# Mutating a minibinder against a bacterial glyoxalase family protein

Target, a bacterial glyoxalase family protein: MLKKLWCNMMVADVNKAIEFYADVLGFQHVMSVPMGAEEVLFQHDRNKVLVYALIKNGDIELMLQEQKSLRENIPAFADSADISSSAVLYFEVDDLETLAARLKTQCEVVRDLHDTFYGMKEFYVKDLNGYVLGFAQPAAR

Starting binder, 82 residues: GLTIQYNRDGDDIILVFVYHDDDDPDRIVRLHVFRLLRVSDDERRLLRALADAAGETDHDEIAAKLRSRGYDVVFMASTVLR

This is the structural model for those sequences.
């Protein structure tokens, strides 16, 4: 039986990814691992090269792992040139129109605000590594 | 080897069990991250609970040991690094 899901995202630069998700989506740094260090960090230190970070927004947790480290861990990724995937991170949100207006100034828009046949209003962007982030809210009638 | 690190976050504690490569202690190979809710400033009590939990490697059993010592524990994450 499955107990919990974590998305472990390959990233080119863990510092920049922490900052992107903090600035764009309000994620908070929980802990990070500097490369070659014996101790973990409980506060983000952008002056260190990081191999891993755990970030959260409410109950949503993301793991960020530097690309060379993750390729070493997962042989299937060893030869991939690209970080991006065919998966979408899809978030339900409360105030989609306000979020979308802000995100348009910070991110590449993949698909602008639209209503779907299944009753959702949606908005899609790319993150700094090319991952597609989708945001949804039940549509008004 | 194992080192246990923690830091206060408001009334809570972020707690990390950090596992090191036996041949290279600067290389972290595995970790478990927990949040302990509403933890008092009694550090001696905490250190005793951590010592009791240090014998376990499964995050469910670590959490159970900490709960048996009176802590309210949230398991946040586990990962393997190489």

The site spans target strands bearing Val30, Met31, Val33, Tyr52 and Leu54, loops bearing Trp6 and the Glu38–Phe42 stretch, and helical Asn73. All structures and binding outcomes here are computed, and none has been measured. Each mutant is built on and compared with the reference, the best design so far.

## 1. Q5F+R82E

With Q5F+R82E in place, predicted binding falls. In the binder's first strand, Phe5 lies against target Glu39, Val40 and Phe42 but cannot make Gln5's hydrogen bond to the Val40 backbone. The binder's terminal Glu82 keeps its backbone bond to target Asn73 but no longer packs there.

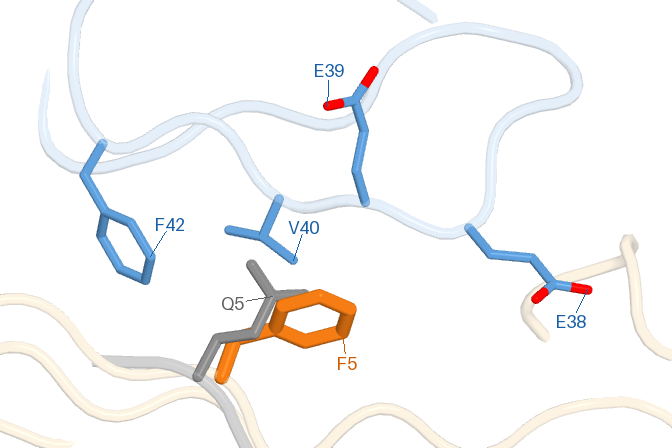
Q5F beside target Glu38, Glu39, Val40 and Phe42, with the old side chain gray, the new one orange and target residues blue. Dashes in these pictures mark polar contacts in a single prediction; the text counts only contacts that most of the models share.

## 2. Q5N+A77Q

Q5N+A77Q compares far worse with the reference in modelled binding. It shortens binder Gln5 and puts a long polar side chain where fourth-strand Ala77 meets target Trp6 and Leu54. No reliable bound arrangement emerges, leaving the cause open.

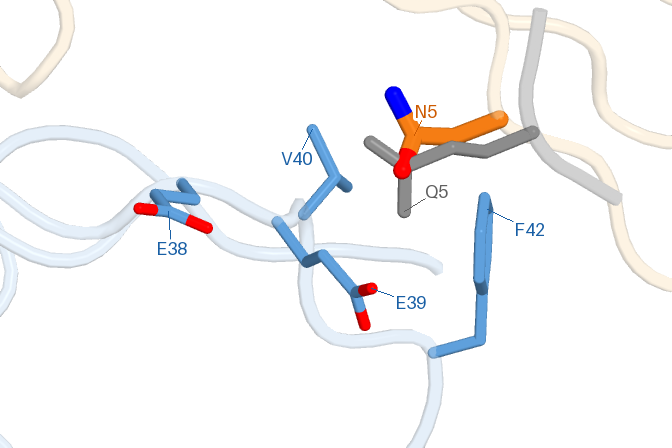
Q5N with target Glu38, Glu39, Val40 and Phe42.

## 3. V18L+H20N

The verdict on V18L+H20N is reduced predicted binding. In the binder's second strand, Leu18 touches target Val40 as valine does, but Asn20 gives up histidine's contact with target Glu38. The smaller amide may fall short of this loop.

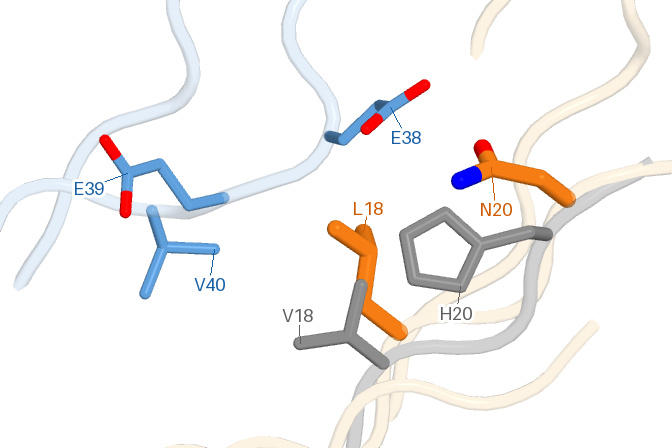
V18L+H20N with target Glu38, Glu39 and Val40.

## 4. Q5N+L81M

With Q5N+L81M, the binder is expected to grip the target less well. Binder Asn5 touches target Val40 without hydrogen bonding, while fourth-strand Met81 trades target Val33 and Tyr52 for Val51. That strand also loses its backbone bonds to target Lys4.

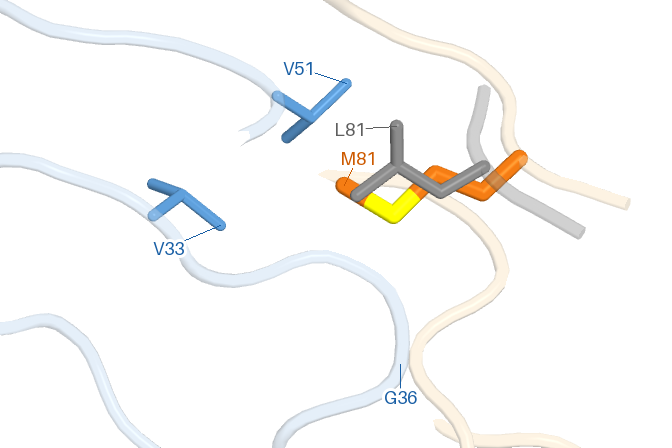
L81M with target Val33, Gly36 and Val51, the old binder overlaid on the new pose.

## 5. Q5E+D26G

Under Q5E+D26G, computed binding drops. Binder Gly26 removes a loop charge near target Glu38, which should ease repulsion. However, binder Glu5 cannot donate glutamine's hydrogen bond and retains only target Phe42, and the backbone bonds to target Lys4 disappear.

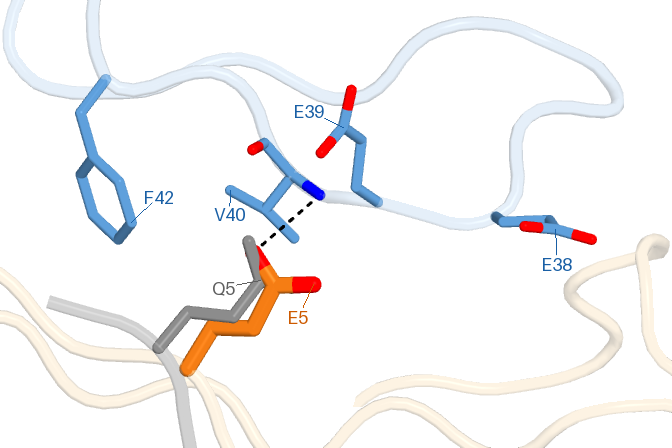
Q5E with target Glu38, Glu39, Val40 and Phe42.

## 6. V16L+P25L

V16L+P25L falls far behind the reference in predicted binding. Second-strand Leu16 adds target Met31 to valine's partners, Val40 and Phe42, while binder loop residue Leu25 finds no lasting contact. Binder Gln5 loses its hydrogen bond and His20 leaves target Glu38, suggesting that extra bulk displaces the target loop.

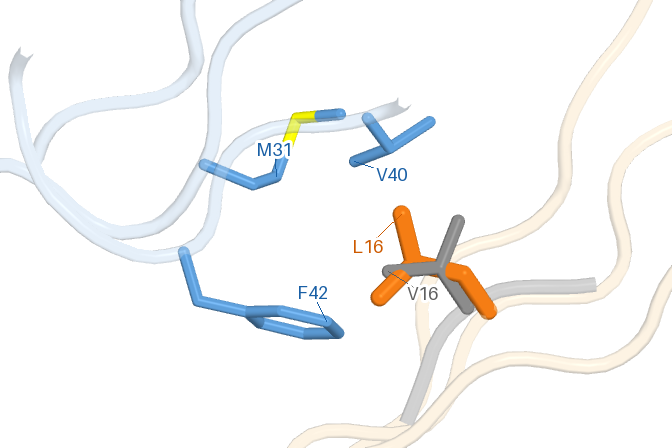
V16L with target Met31, Val40 and Phe42.

## 7. A77V+V80I

For A77V+V80I, the prediction is weaker binding. Binder Val77 exchanges target Trp6 and Leu54 for Met63, and Ile80 loses the backbone bond to target Asn73. Since backbone bonds depend on positioning, the fourth strand may have shifted.

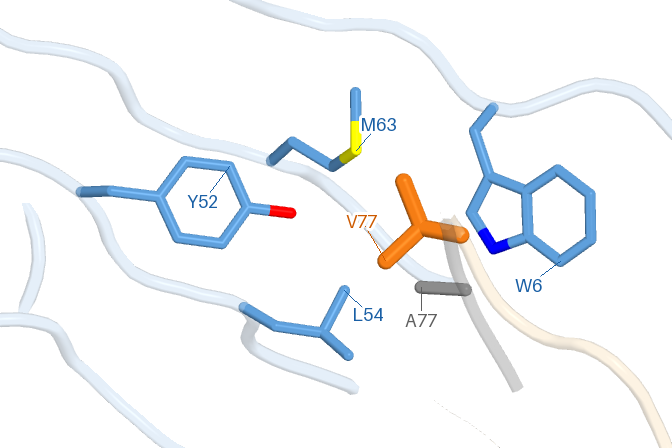
A77V with target Trp6, Tyr52, Leu54 and Met63.

## 8. I28R+L31I

With I28R+L31I, the modelled grip loosens. In a binder loop, charged Arg28 abandons isoleucine's nonpolar contact with target Val33. Third-strand Ile31 takes up that contact but leaves target Met31, and the backbone bonds to target Lys4 are lost.

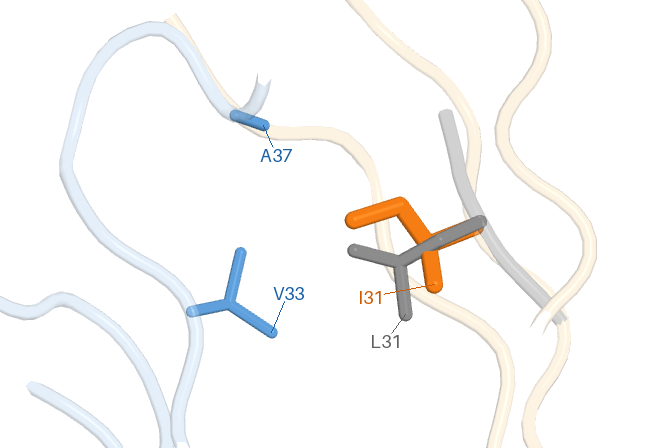
L31I with target Val33 and Ala37, the old binder overlaid on the new pose.

## 9. Q5E+S78T

With Q5E+S78T in place, predicted binding falls steeply. Fourth-strand Thr78 rests on target Trp6, which serine only grazes. Binder Glu5 again lacks the bond to target Val40, and binder Arg82 loses its bond to target Asn73, losses that may outweigh the added packing.

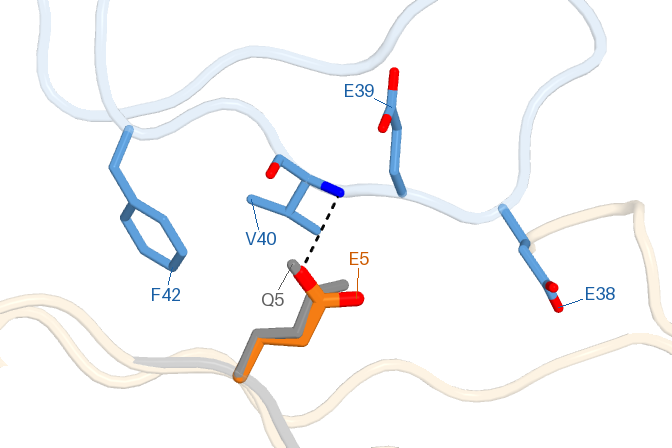
Q5E with target Glu38, Glu39, Val40 and Phe42.

## 10. Q5E+L31F

Q5E+L31F trails the reference in computed binding. Binder Phe31 swaps target Met31 for Val33, Val51 and Tyr52, plausible partners for an aromatic ring. Binder Glu5, however, loses the hydrogen bond and brings negative charge close to target Glu39.

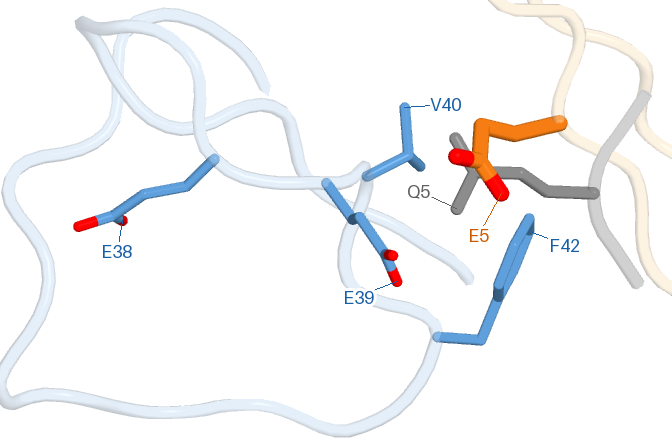
Q5E with target Glu38, Glu39, Val40 and Phe42.

## 11. V16Q+A77F

The verdict on V16Q+A77F is greatly reduced predicted binding. Binder position 16 turns polar where valine meets target Val40 and Phe42, and position 77 gains a large ring where alanine meets target Trp6 and Leu54. Either could disrupt packing, but the modelled complex is too uncertain to tell.

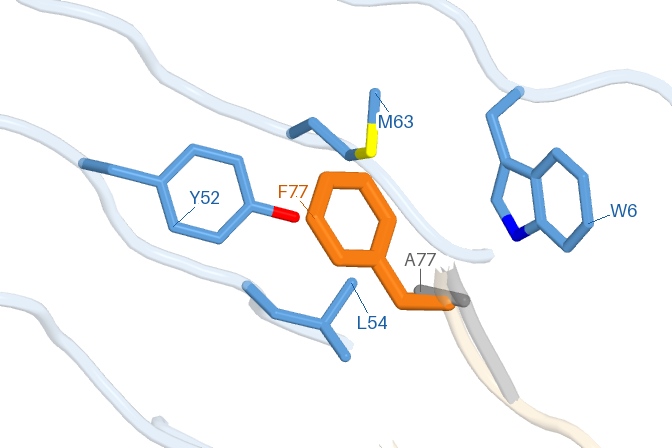
A77F with target Trp6, Tyr52, Leu54 and Met63, the mutant overlaid on the earlier design's pose.

## 12. Y6I+R82Q

With Y6I+R82Q, the binder's expected hold weakens. First-strand Ile6, like tyrosine, only brushes target Phe42. Binder Gln82 keeps the backbone bond to target Asn73 without arginine's packing, and binder Ile14 leaves target Val30. These small changes offer only a partial explanation.

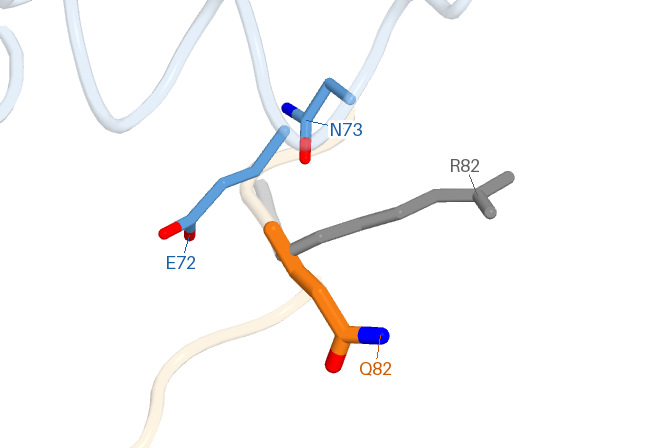
R82Q with target Glu72 and Asn73.

## 13. M76I+T79L

With M76I+T79L in place, predicted binding rises, and this mutant becomes the reference. In the binder's fourth strand, Ile76 packs against target Trp6 and Leu54, giving up Met76's backbone bonds to Lys4 and Trp6 and its contacts with Val30 and Lys56. Binder Leu79 presents a more hydrophobic surface than threonine to target Tyr52, and binder Asp9 gains a salt bridge to target Lys56. Better nonpolar fit may contribute, though neither mutation is tested alone.

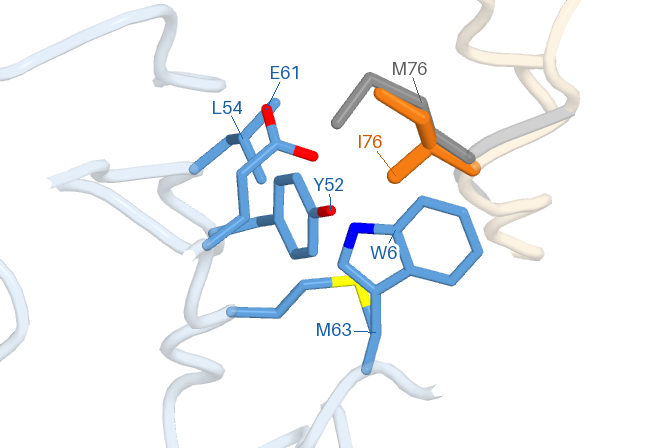
M76I with target Trp6, Tyr52, Leu54, Glu61 and Met63, the old binder overlaid on the new pose.

## 14. Q5E+V18A

Q5E+V18A compares far worse with the new reference in modelled binding. Binder Glu5 loses the bond to target Val40, and Ala18 loses valine's light touch on target Glu38 and Val40. Binder His20 and Ile28 also stop packing against target Glu38, suggesting a poorer fit to the loop.

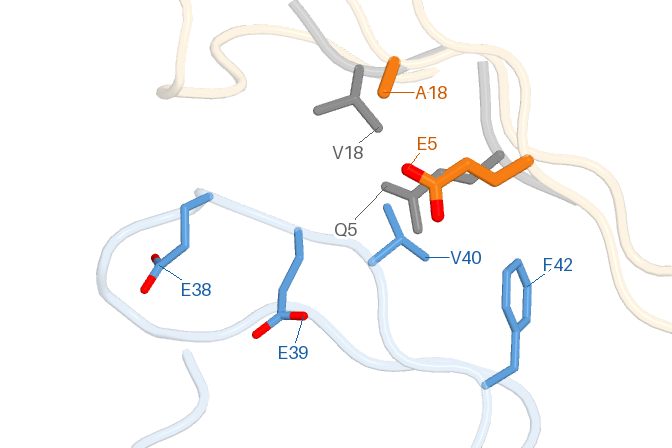
Q5E+V18A with target Glu38, Glu39, Val40 and Phe42.

## 15. D9N+I76Q

For D9N+I76Q, the prediction is much weaker binding. First-strand Asn9 reduces the salt bridge with target Lys56 to a hydrogen bond. Binder Gln76 adds a hydrogen bond to target Glu61 but sets a polar group against Trp6 and Leu54, probably a poor exchange for isoleucine.

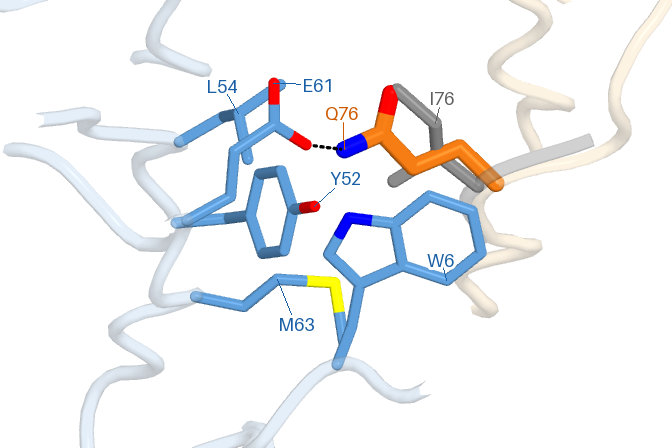
I76Q with target Trp6, Tyr52, Leu54, Glu61 and Met63.

## 16. V16F+V80I

With V16F+V80I, the predicted grip is far poorer. Both binder valines are enlarged, one facing target Val40 and Phe42, the other backbone-bonded to target Asn73. Crowding is plausible, but no dependable pose is available to confirm it.

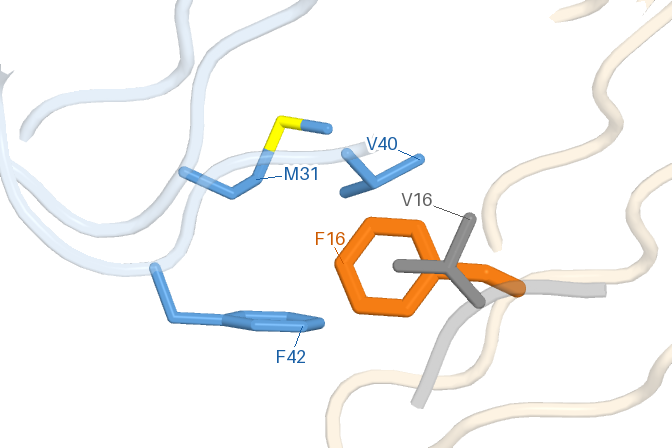
V16F with target Met31, Val40 and Phe42.

## 17. V33I+A77H

With V33I+A77H in place, computed binding rises, and this mutant becomes the reference. The binder's third-strand Ile33 reaches target Met31 and Tyr52, where valine only skims Met31. Binder His77 keeps alanine's contact with target Met63 and adds Tyr52, while binder Leu79 now meets target Val33. Together they appear to fill space around the target tyrosine.

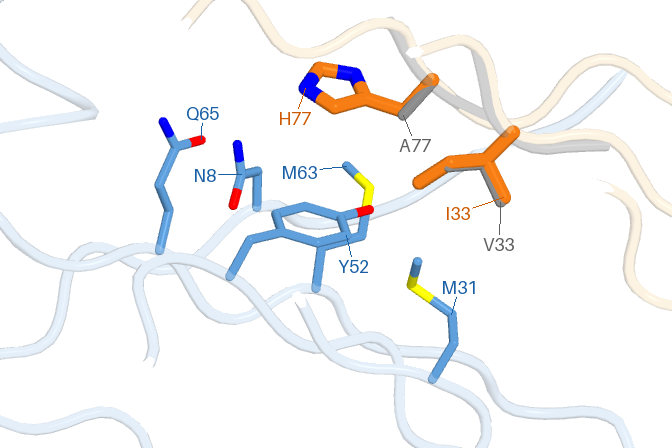
V33I+A77H with target Asn8, Met31, Tyr52, Met63 and Gln65.

## 18. Q5E+V80D

Q5E+V80D falls behind the reference in predicted binding. Binder Glu5 and Asp80 retain the modelled bonds to target Val40 and Asn73, respectively, so losing those bonds is not the cause. Glu5 does sit near the like-charged target Glu39, and binder Arg82 leaves target Glu72, so added negative charge may be responsible.

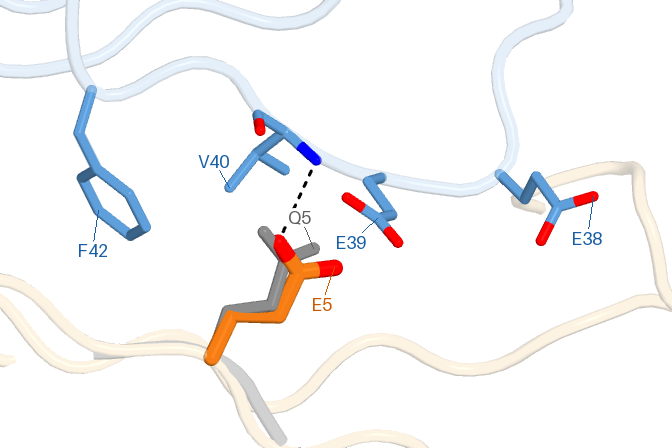
Q5E with target Glu38, Glu39, Val40 and Phe42.

## The final design and what the target favors

The best design carries M76I+T79L and V33I+A77H. Its modelled interface is confident, and it is predicted to bind far better than the start.

Final binder: GLTIQYNRDGDDIILVFVYHDDDDPDRIVRLHIFRLLRVSDDERRLLRALADAAGETDHDEIAAKLRSRGYDVVFIHSLVLR

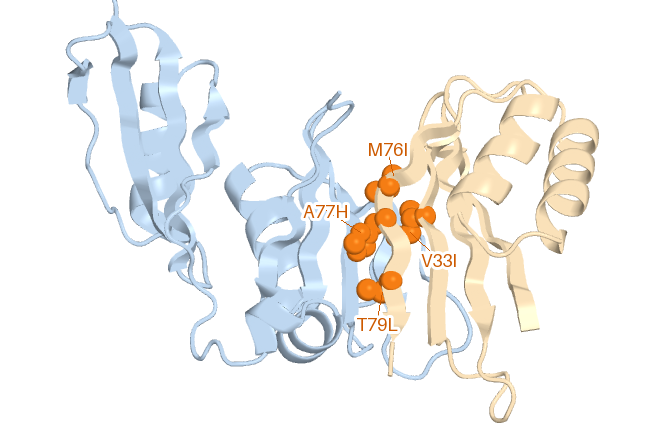
The whole final complex, with the target pale blue, the binder pale orange and side chains that differ from the start as orange spheres.

Because every mutant carries two mutations, preferences at single positions are inferences. The predictions favor close packing on the target's hydrophobic surface: binder Ile76 on Trp6 and Leu54, and binder Ile33, His77 and Leu79 around Tyr52. Size alone does not explain position 77, since mutants with glutamine, valine or phenylalanine there fare worse.

Along the target's Glu38–Phe42 loop, they favor keeping binder Gln5 as a neutral hydrogen-bond donor, Val16 as a compact nonpolar contact, and His20 and Ile28 for packing. Binder Asp9 suits target Lys56, and Val80 holds a backbone bond to target Asn73.

The predictions argue against glutamate at binder position 5, larger or polar residues at 16, and glutamine at 76. An extra contact or hydrogen bond does not by itself signal better predicted binding.